# Design review of a nanobody against a DUF4926 protein

Target, a DUF4926 domain-containing protein from Rhodospirillales: MSRHELPPRDDANRRLGIAIGWDRPLNTYFVQVLDPTRDEEEPGFEILWKGTAFGEILSVDDAIALVAPWAEIPTDLRVLLILDRIRTA

Starting nanobody (VHH): EVQLVESGGGLVQPGGSLRLSCAASGFTFDDYRLAWYRQAPGKGRELVAGIMGEITIFYADSVKGRFTISRDNAKNTLYLQMNSLRPEDTAVYYCAARPLFASRPLSPRHWGQGTLVTVSS

Computed backbone of the complex, before any changes:
């Protein structure tokens, strides 16, 4: 399993927890944009959380596109995500 | 299995300091949302401070500048350094954890048993 934390794209999103990774048990990429100022059971805690079902996101480019509105995308992220999927646990 | 055990609570005078610890077993911290909550007598449980992954840290407004959350991944321990304590900080403090990438439906949060902090003259 892998999880890469990403810096927010701008100051308006500075508070947000932003992540992307590969969930090996679910065979999916996942993306998270979470508001940590809210309790996890409150409305507004989950701004975006995709890749929570088996095989939901199999394209690394689709996963990056989902998180890109929120975060700065490191140059090497795509390669790292591909490697995470290829590696066996 | 996941276990969380808080320690470090006690009686302290206003203006004093305490450091709470939360020893964790059964998981690694990198993949969890970790938090301190507190519950004062007659009140609901409230979020005090949290850490998600390595870089995302949150503090309630009432504790900003006085409390510092941190973790030691090698010891699997979460900390809360509490400075400039006030009587209104008196509460049972709880450590909580939940996986950040778990499938739906989400598992219940894991809670410790709590440690009492009393701030009194």
């Amino acid at each position: 399993m892998s999880r890469h934390e990403l810096p927010p794209r701008d100051d308006a999103n500075r508070r947000l927890g932003i992540a992307i990774g590969w969930d090996r048990p679910l065979n999916t990429y996942f993306v998270q944009v979470l508001d940590p100022t809210r309790d996890e059971e409150e409305p507004g805690f989950e701004i975006l959380w995709k890749g929570t079902a088996f095989g939901e996101i199999l394209s690394v480019d689709d996963a990056i596109a989902l998180v890109a509105p929120w975060a700065e995308i490191p140059t090497d992220l795509r390669v790292l995500l591909i490697l995470d999927r290829i590696r066996t646990a | 299995e996941v276990q969380l055990v808080e320690s470090g609570g006690g009686l302290v005078q206003p203006g004093g300091s305490l450091r709470l610890s939360c020893a964790a077993s059964g998981f690694t911290f990198d993949d969890y949302r970790l938090a301190w909550y507190r519950q004062a007598p007659g009140k609901g449980r409230e979020l005090v401070a949290g850490i998600m992954g390595e870089i995302t840290i949150f503090y309630a407004d009432s504790v900003k500048g006085r409390f510092t959350i941190s973790r030691d991944n090698a010891k699997n321990t979460l900390y809360l350094q509490m400075n400039s304590l006030r009587p209104e900080d008196t509460a049972v403090y709880y450590c909580a954890a939940r996986p950040l990438f778990a499938s739906r439906p989400l598992s219940p949060r894991h809670w410790g048993q709590g440690t009492l902090v009393t701030v009194s003259s």

Residues are numbered sequentially along each chain, not by an antibody scheme. The target site includes an acidic loop, Asp39 to Glu41, met by the binder's Arg33, Tyr37, Arg98 and Arg109. The binder's CDR2 loop lies against target Glu5, Gly17, Leu34 and Pro36, while CDR3 reaches target Met1, Arg3, Phe30, Glu46 and Trp49. All structures and outcomes here come from computation, not experiment.

Each variant is made from the template, meaning the best design so far, and is compared with it.

## 1. Glu54Arg

Should Glu54Arg be adopted, the target is predicted to be held far more tightly. In CDR2, Glu54 makes a backbone hydrogen bond to target Glu5 but brings like charges together. Arginine keeps the bond, and its positive charge probably suits this acidic neighbourhood, although no salt bridge appears. This variant becomes the template.

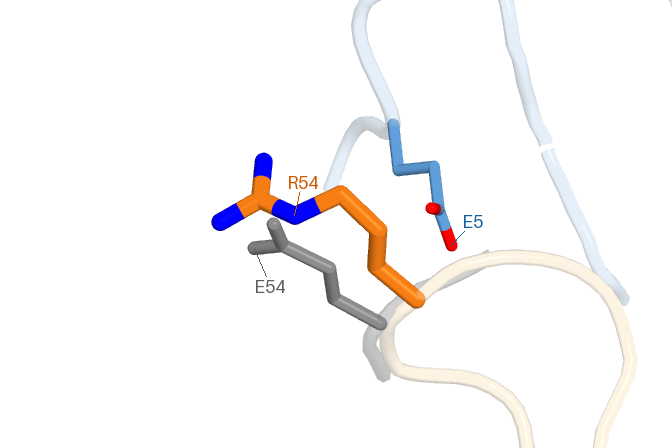
Glu54Arg beside target Glu5, with the old side chain gray, the new one orange and the target blue. Here and below, any dashes link polar atoms that lie close in one sampled model; the text goes by what most predictions agree on, which may be fewer bonds.

## 2. Arg33Tyr

The Arg33Tyr variant looks, in the model, like a much worse binder than the template. Arg33 in CDR1 forms a salt bridge with target Glu40, hydrogen-bonds to the backbone of Pro36 and Arg38, and rests against Phe45. Tyrosine only touches Pro36, and the binder shifts. Losing a charged anchor on the acidic loop is the likely cause.

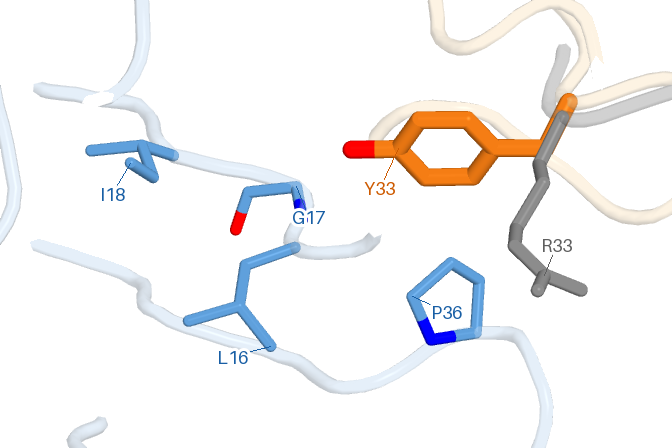
Arg33Tyr near target Leu16, Gly17, Ile18 and Pro36, with the old binder overlaid on the new pose.

## 3. Thr56Trp

Seemingly, the Thr56Trp variant's predicted affinity is far lower than the template's. Thr56 in CDR2 fits against target Gly17 and Pro36. Tryptophan lies along Arg15, Leu16 and Gly17 and gives up Pro36, suggesting that the ring is too large for the spot threonine occupies.

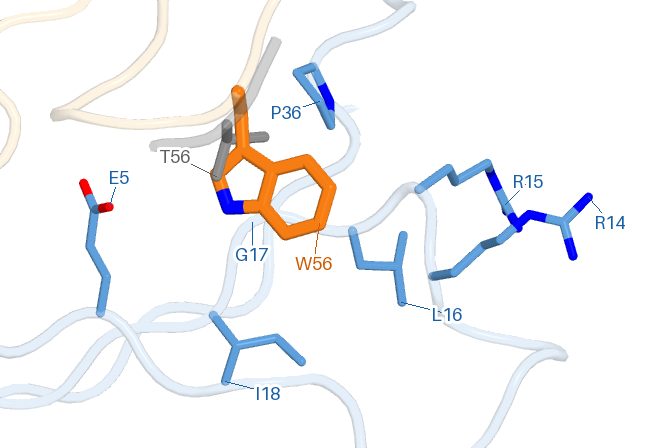
Thr56Trp with target Glu5, Arg14 to Ile18, and Pro36.

## 4. Met52Val

The verdict on Met52Val is that it binds worse in the model. Met52 in CDR2 reaches a hydrophobic patch formed by target Leu34, Pro36 and Phe45. Valine only grazes the surface and is probably too short to cover it. Farther away, binder Arg104 loses its salt bridge with target Glu46, which pairs with binder Arg98 instead.

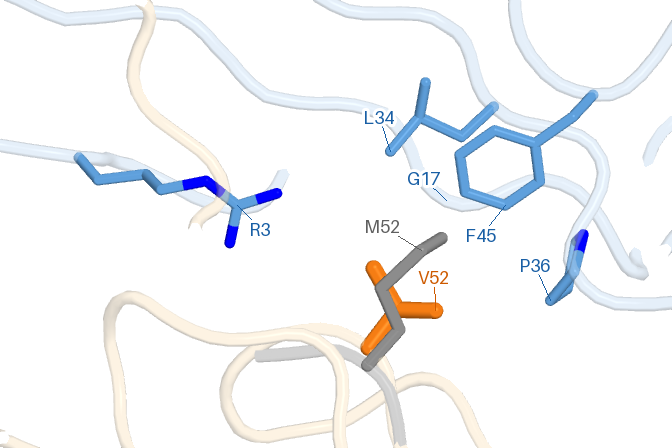
Met52Val with target Arg3, Gly17, Leu34, Pro36 and Phe45.

## 5. Asp31Glu

Carrying Asp31Glu, the binder is expected to attach with about equal firmness. Either acid at this CDR1 position rests against target Met1, so an extra methylene with the same charge appears to matter little. The template keeps Asp31.

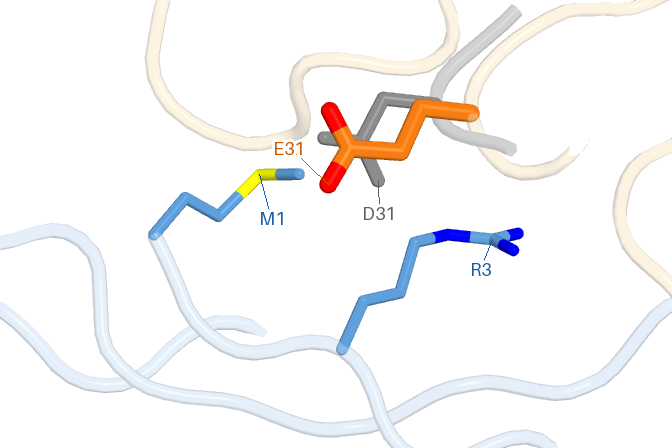
Asp31Glu beside target Met1 and Arg3.

## 6. Arg54Tyr

Once Arg54Tyr is introduced, binding is expected to fall sharply relative to the template. The backbone hydrogen bond to target Glu5 survives, but binder Arg33 loses its bond to target Arg38, and binder Met52 leaves target Phe45. Since neutral tyrosine cannot stand in for arginine, position 54 probably benefits from positive charge as well as from the absence of an acid.

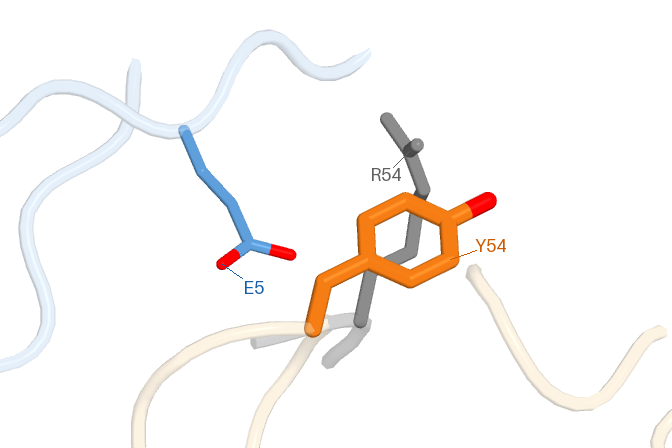
Arg54Tyr beside target Glu5.

## 7. Thr56Ile

Should Thr56Ile be adopted, the target is predicted to be held more weakly. Isoleucine keeps the contact with target Pro36 but loses Gly17. It branches like threonine, yet is larger and lacks the hydroxyl. Taken with the tryptophan variant, this suggests that a small, perhaps polar, side chain is best placed to touch both residues.

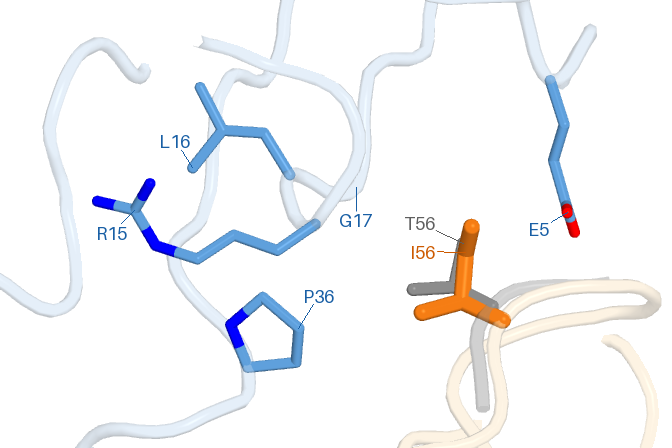
Thr56Ile with target Glu5, Arg15, Leu16, Gly17 and Pro36.

## 8. Arg104Phe

The Arg104Phe variant looks like a far worse binder than the template in the prediction. Arg104 in CDR3 forms a salt bridge with target Glu46 and leans on target Thr52. Phenylalanine cannot pair with an acid, which may explain the loss, but the variant cannot be placed reliably enough to read its contacts.

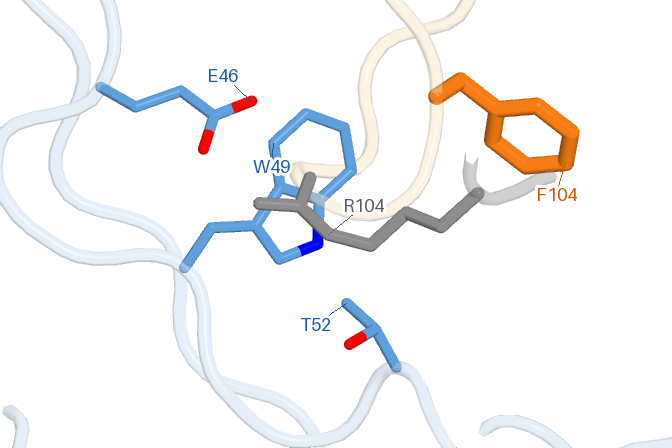
Arg104Phe overlaid on the earlier design's pose, with target Glu46, Trp49 and Thr52.

## 9. Gly53Ile

The Gly53Ile variant's computed affinity appears much lower than the template's. Gly53 in CDR2 just brushes target Arg3 and Glu5, and with isoleucine the model finds no dependable binding arrangement. Glycine may allow a close approach or a backbone shape that a branched side chain prevents.

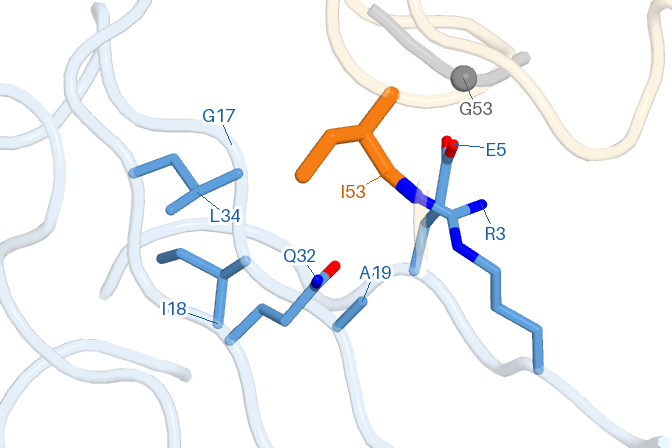
Gly53Ile with target residues including Arg3, Glu5, Gln32 and Leu34.

## 10. Met52Asp

For Met52Asp, the upshot is much worse predicted binding. Methionine covers target Leu34, Pro36 and Phe45, whereas the aspartate variant's position on the target is uncertain. A short, charged side chain would plausibly lose reach, as valine does, and also pay to shed water beside a hydrophobic patch.

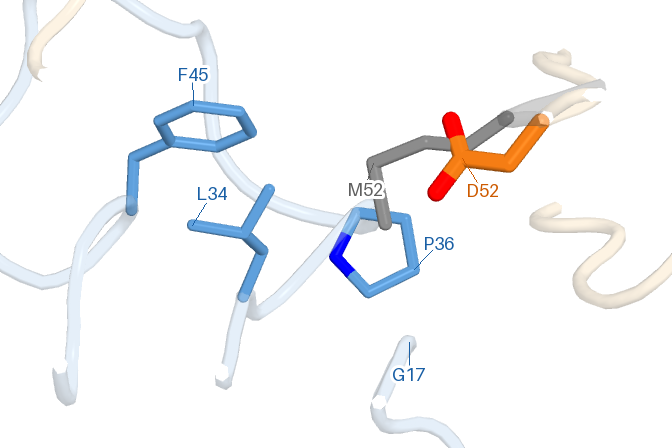
Met52Asp overlaid on the earlier design's pose, with target Gly17, Leu34, Pro36 and Phe45.

## 11. Ala102Thr

Carrying Ala102Thr, the binder is predicted to attach about as firmly as the template. Ala102 in CDR3 touches target Thr52, while threonine hydrogen-bonds to target Asp23 and contacts Phe30. The exchange seems to be an even one, and alanine stays.

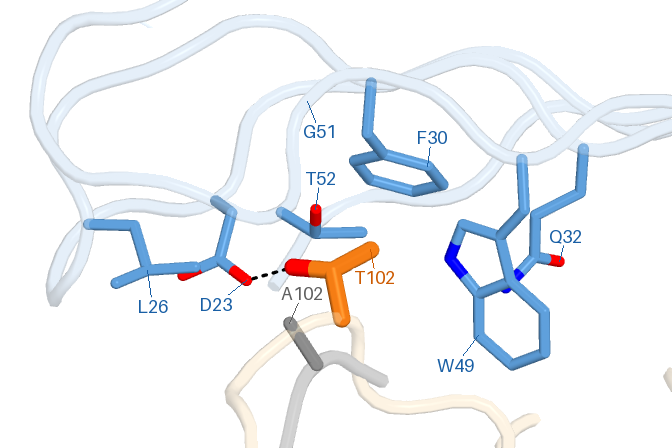
Ala102Thr with target residues including Asp23, Phe30, Trp49 and Thr52.

## 12. Arg104Glu

Once Arg104Glu is made, binding is expected to decrease steeply. The substitution puts an acid where arginine pairs with target Glu46, and no trustworthy complex emerges. Repulsion is plausible, though the phenylalanine result suggests that losing arginine is costly in itself.

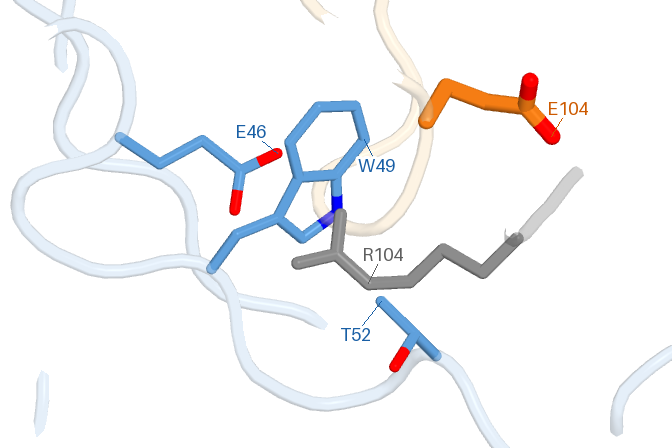
Arg104Glu overlaid on the earlier design's pose, with target Glu46, Trp49 and Thr52.

## 13. Gly53Thr

Should Gly53Thr be adopted, the modelled hold on the target will be far weaker. Threonine presses against target Glu5, which glycine only skims, but the binder sits in a different pose. With polar and nonpolar replacements both faring badly, space or backbone geometry is the likelier constraint.

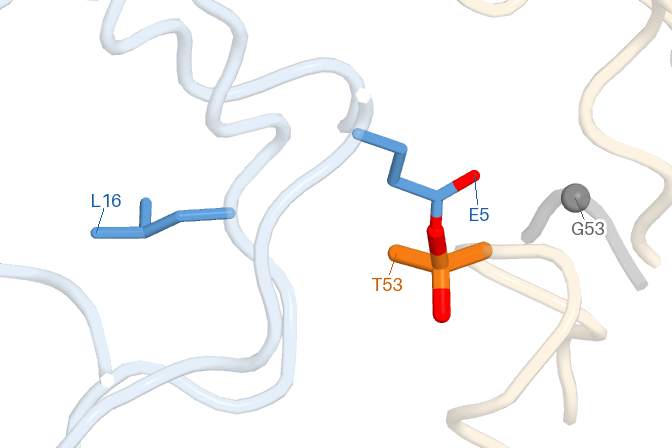
Gly53Thr near target Glu5 and Leu16, with the old binder overlaid on the new pose.

## 14. Leu100Tyr

The Leu100Tyr variant looks, as modelled, like neither a better nor a worse binder than the template. Leu100 in CDR3 lies against target Arg3 and makes a backbone hydrogen bond to Gln32. Tyrosine loses that bond but keeps the Arg3 contact, hydrogen-bonds to Arg3 and reaches target Leu34. Binder Arg33 also trades contacts. Gains and losses apparently cancel, and leucine is retained.

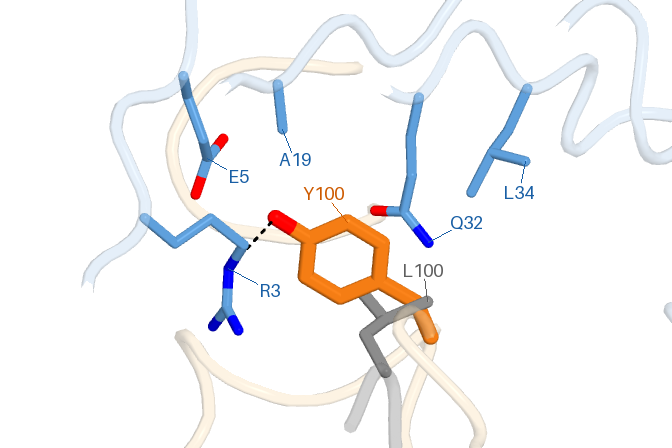
Leu100Tyr near target Arg3, Glu5, Ala19, Gln32 and Leu34, with the old binder overlaid on the new pose.

## 15. Arg98Trp

Seemingly, the Arg98Trp variant's computed affinity is far below the template's. Arg98 in CDR3 lies along target Glu40 and forms a salt bridge with it. The tryptophan variant has no reliably modelled contacts, but a bulky, neutral ring is presumably a poor partner for the acidic loop.

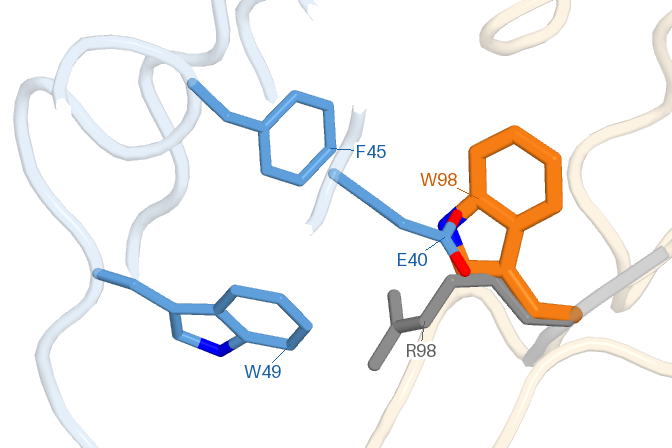
Arg98Trp overlaid on the earlier design's pose, with target Glu40, Phe45 and Trp49.

## 16. Pro105Leu

The verdict on Pro105Leu is that it binds better in the model. Pro105 in CDR3 has no consistent contact with the target, whereas leucine settles against target Trp49. Covering that aromatic ring probably outweighs the contacts lost between binder Met52 and target Phe45 and between binder Arg104 and target Thr52. Leu105 joins Arg54 in the template.

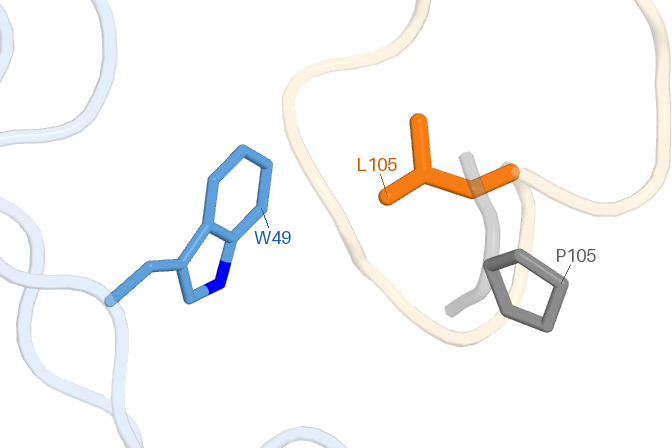
Pro105Leu beside target Trp49, with the old binder overlaid on the new pose.

## 17. Ala102Gly

Carrying Ala102Gly, the binder is expected to attach much less firmly. In the current template, Ala102 makes a backbone hydrogen bond to target Asp23 and touches target Thr52. Glycine keeps only the bond. As threonine is tolerated here, the position seems to need some side chain, whether for packing or to restrain the loop.

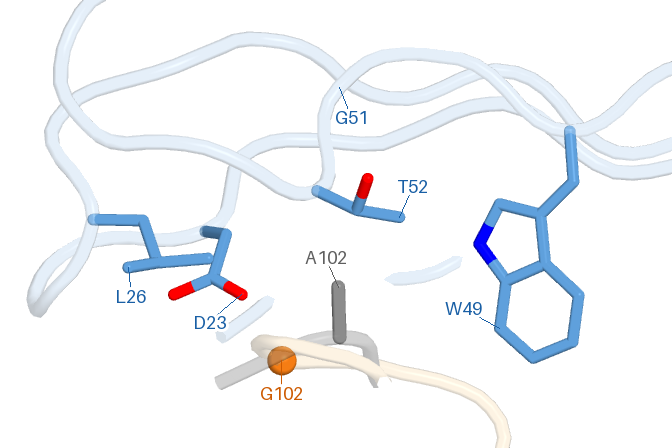
Ala102Gly with target Asp23, Leu26, Trp49, Gly51 and Thr52.

## 18. Phe101Leu

Once Phe101Leu is introduced, binding is expected to stay roughly level with the template. Phe101 in CDR3 contacts target Met1, Ser2, Arg3, Asp23 and Phe30. Leucine retains only Met1 but adds a backbone hydrogen bond to target Gln32, which may compensate. The ring appears dispensable, though the template keeps it.

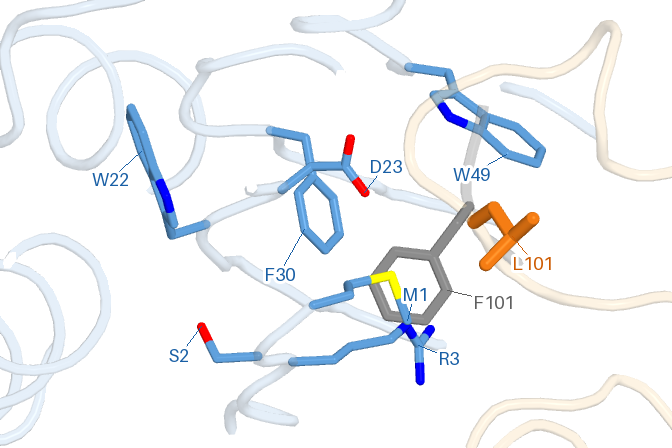
Phe101Leu with target residues including Met1, Ser2, Arg3, Asp23 and Phe30.

## 19. Pro99Ser

Should Pro99Ser be adopted, the target is predicted to be held more tightly. Pro99 in CDR3 hardly reaches target Trp49, and serine makes no lasting contact, although binder Met52 regains target Phe45. The contacts at position 99 do not explain the gain; removing proline's backbone constraint may let the loop settle better. Ser99 is carried forward.

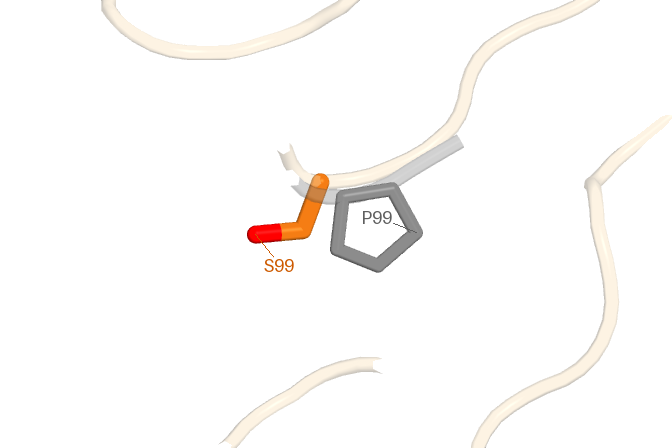
Pro99Ser, with no target residue close enough to be drawn.

## What this target wants from a binder

The best design overall combines Glu54Arg, Pro99Ser and Pro105Leu. It is predicted to bind far better than the starting nanobody, and its interface is modelled with confidence.

Final sequence: EVQLVESGGGLVQPGGSLRLSCAASGFTFDDYRLAWYRQAPGKGRELVAGIMGRITIFYADSVKGRFTISRDNAKNTLYLQMNSLRPEDTAVYYCAARSLFASRLLSPRHWGQGTLVTVSS

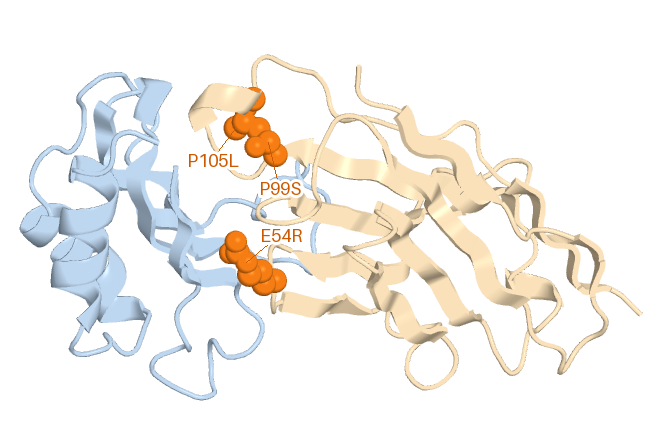
The final complex, with the target pale blue, the binder pale orange, and the side chains from Glu54Arg, Pro99Ser and Pro105Leu as orange spheres.

The predictions favor positive charge facing the target's acids. Binder Arg33 and Arg98 pair with target Glu40, and binder Arg54 sits by target Glu5. Binder Arg104 is also worth keeping, since both replacements fare badly, although its salt bridge to target Glu46 is not seen in the final model. Binder Tyr37 and Arg109 engage the acidic loop too, but are untested.

On nonpolar surfaces, the predictions favor hydrophobic side chains with enough reach: binder Met52 on target Leu34, Pro36 and Phe45, and binder Leu105 on target Trp49. Elsewhere in the binder they favor small residues, with glycine at 53, threonine at 56, serine over proline at 99, and alanine or threonine at 102. Glutamate at 31, tyrosine at 100 and leucine at 101 are each tolerated without clear benefit.

The choices to avoid, on these predictions, are aromatic replacements for the arginines at 33, 54, 98 and 104, acids at 52, 54 or 104, a shorter side chain at 52, added bulk at 53 or 56, and glycine at 102.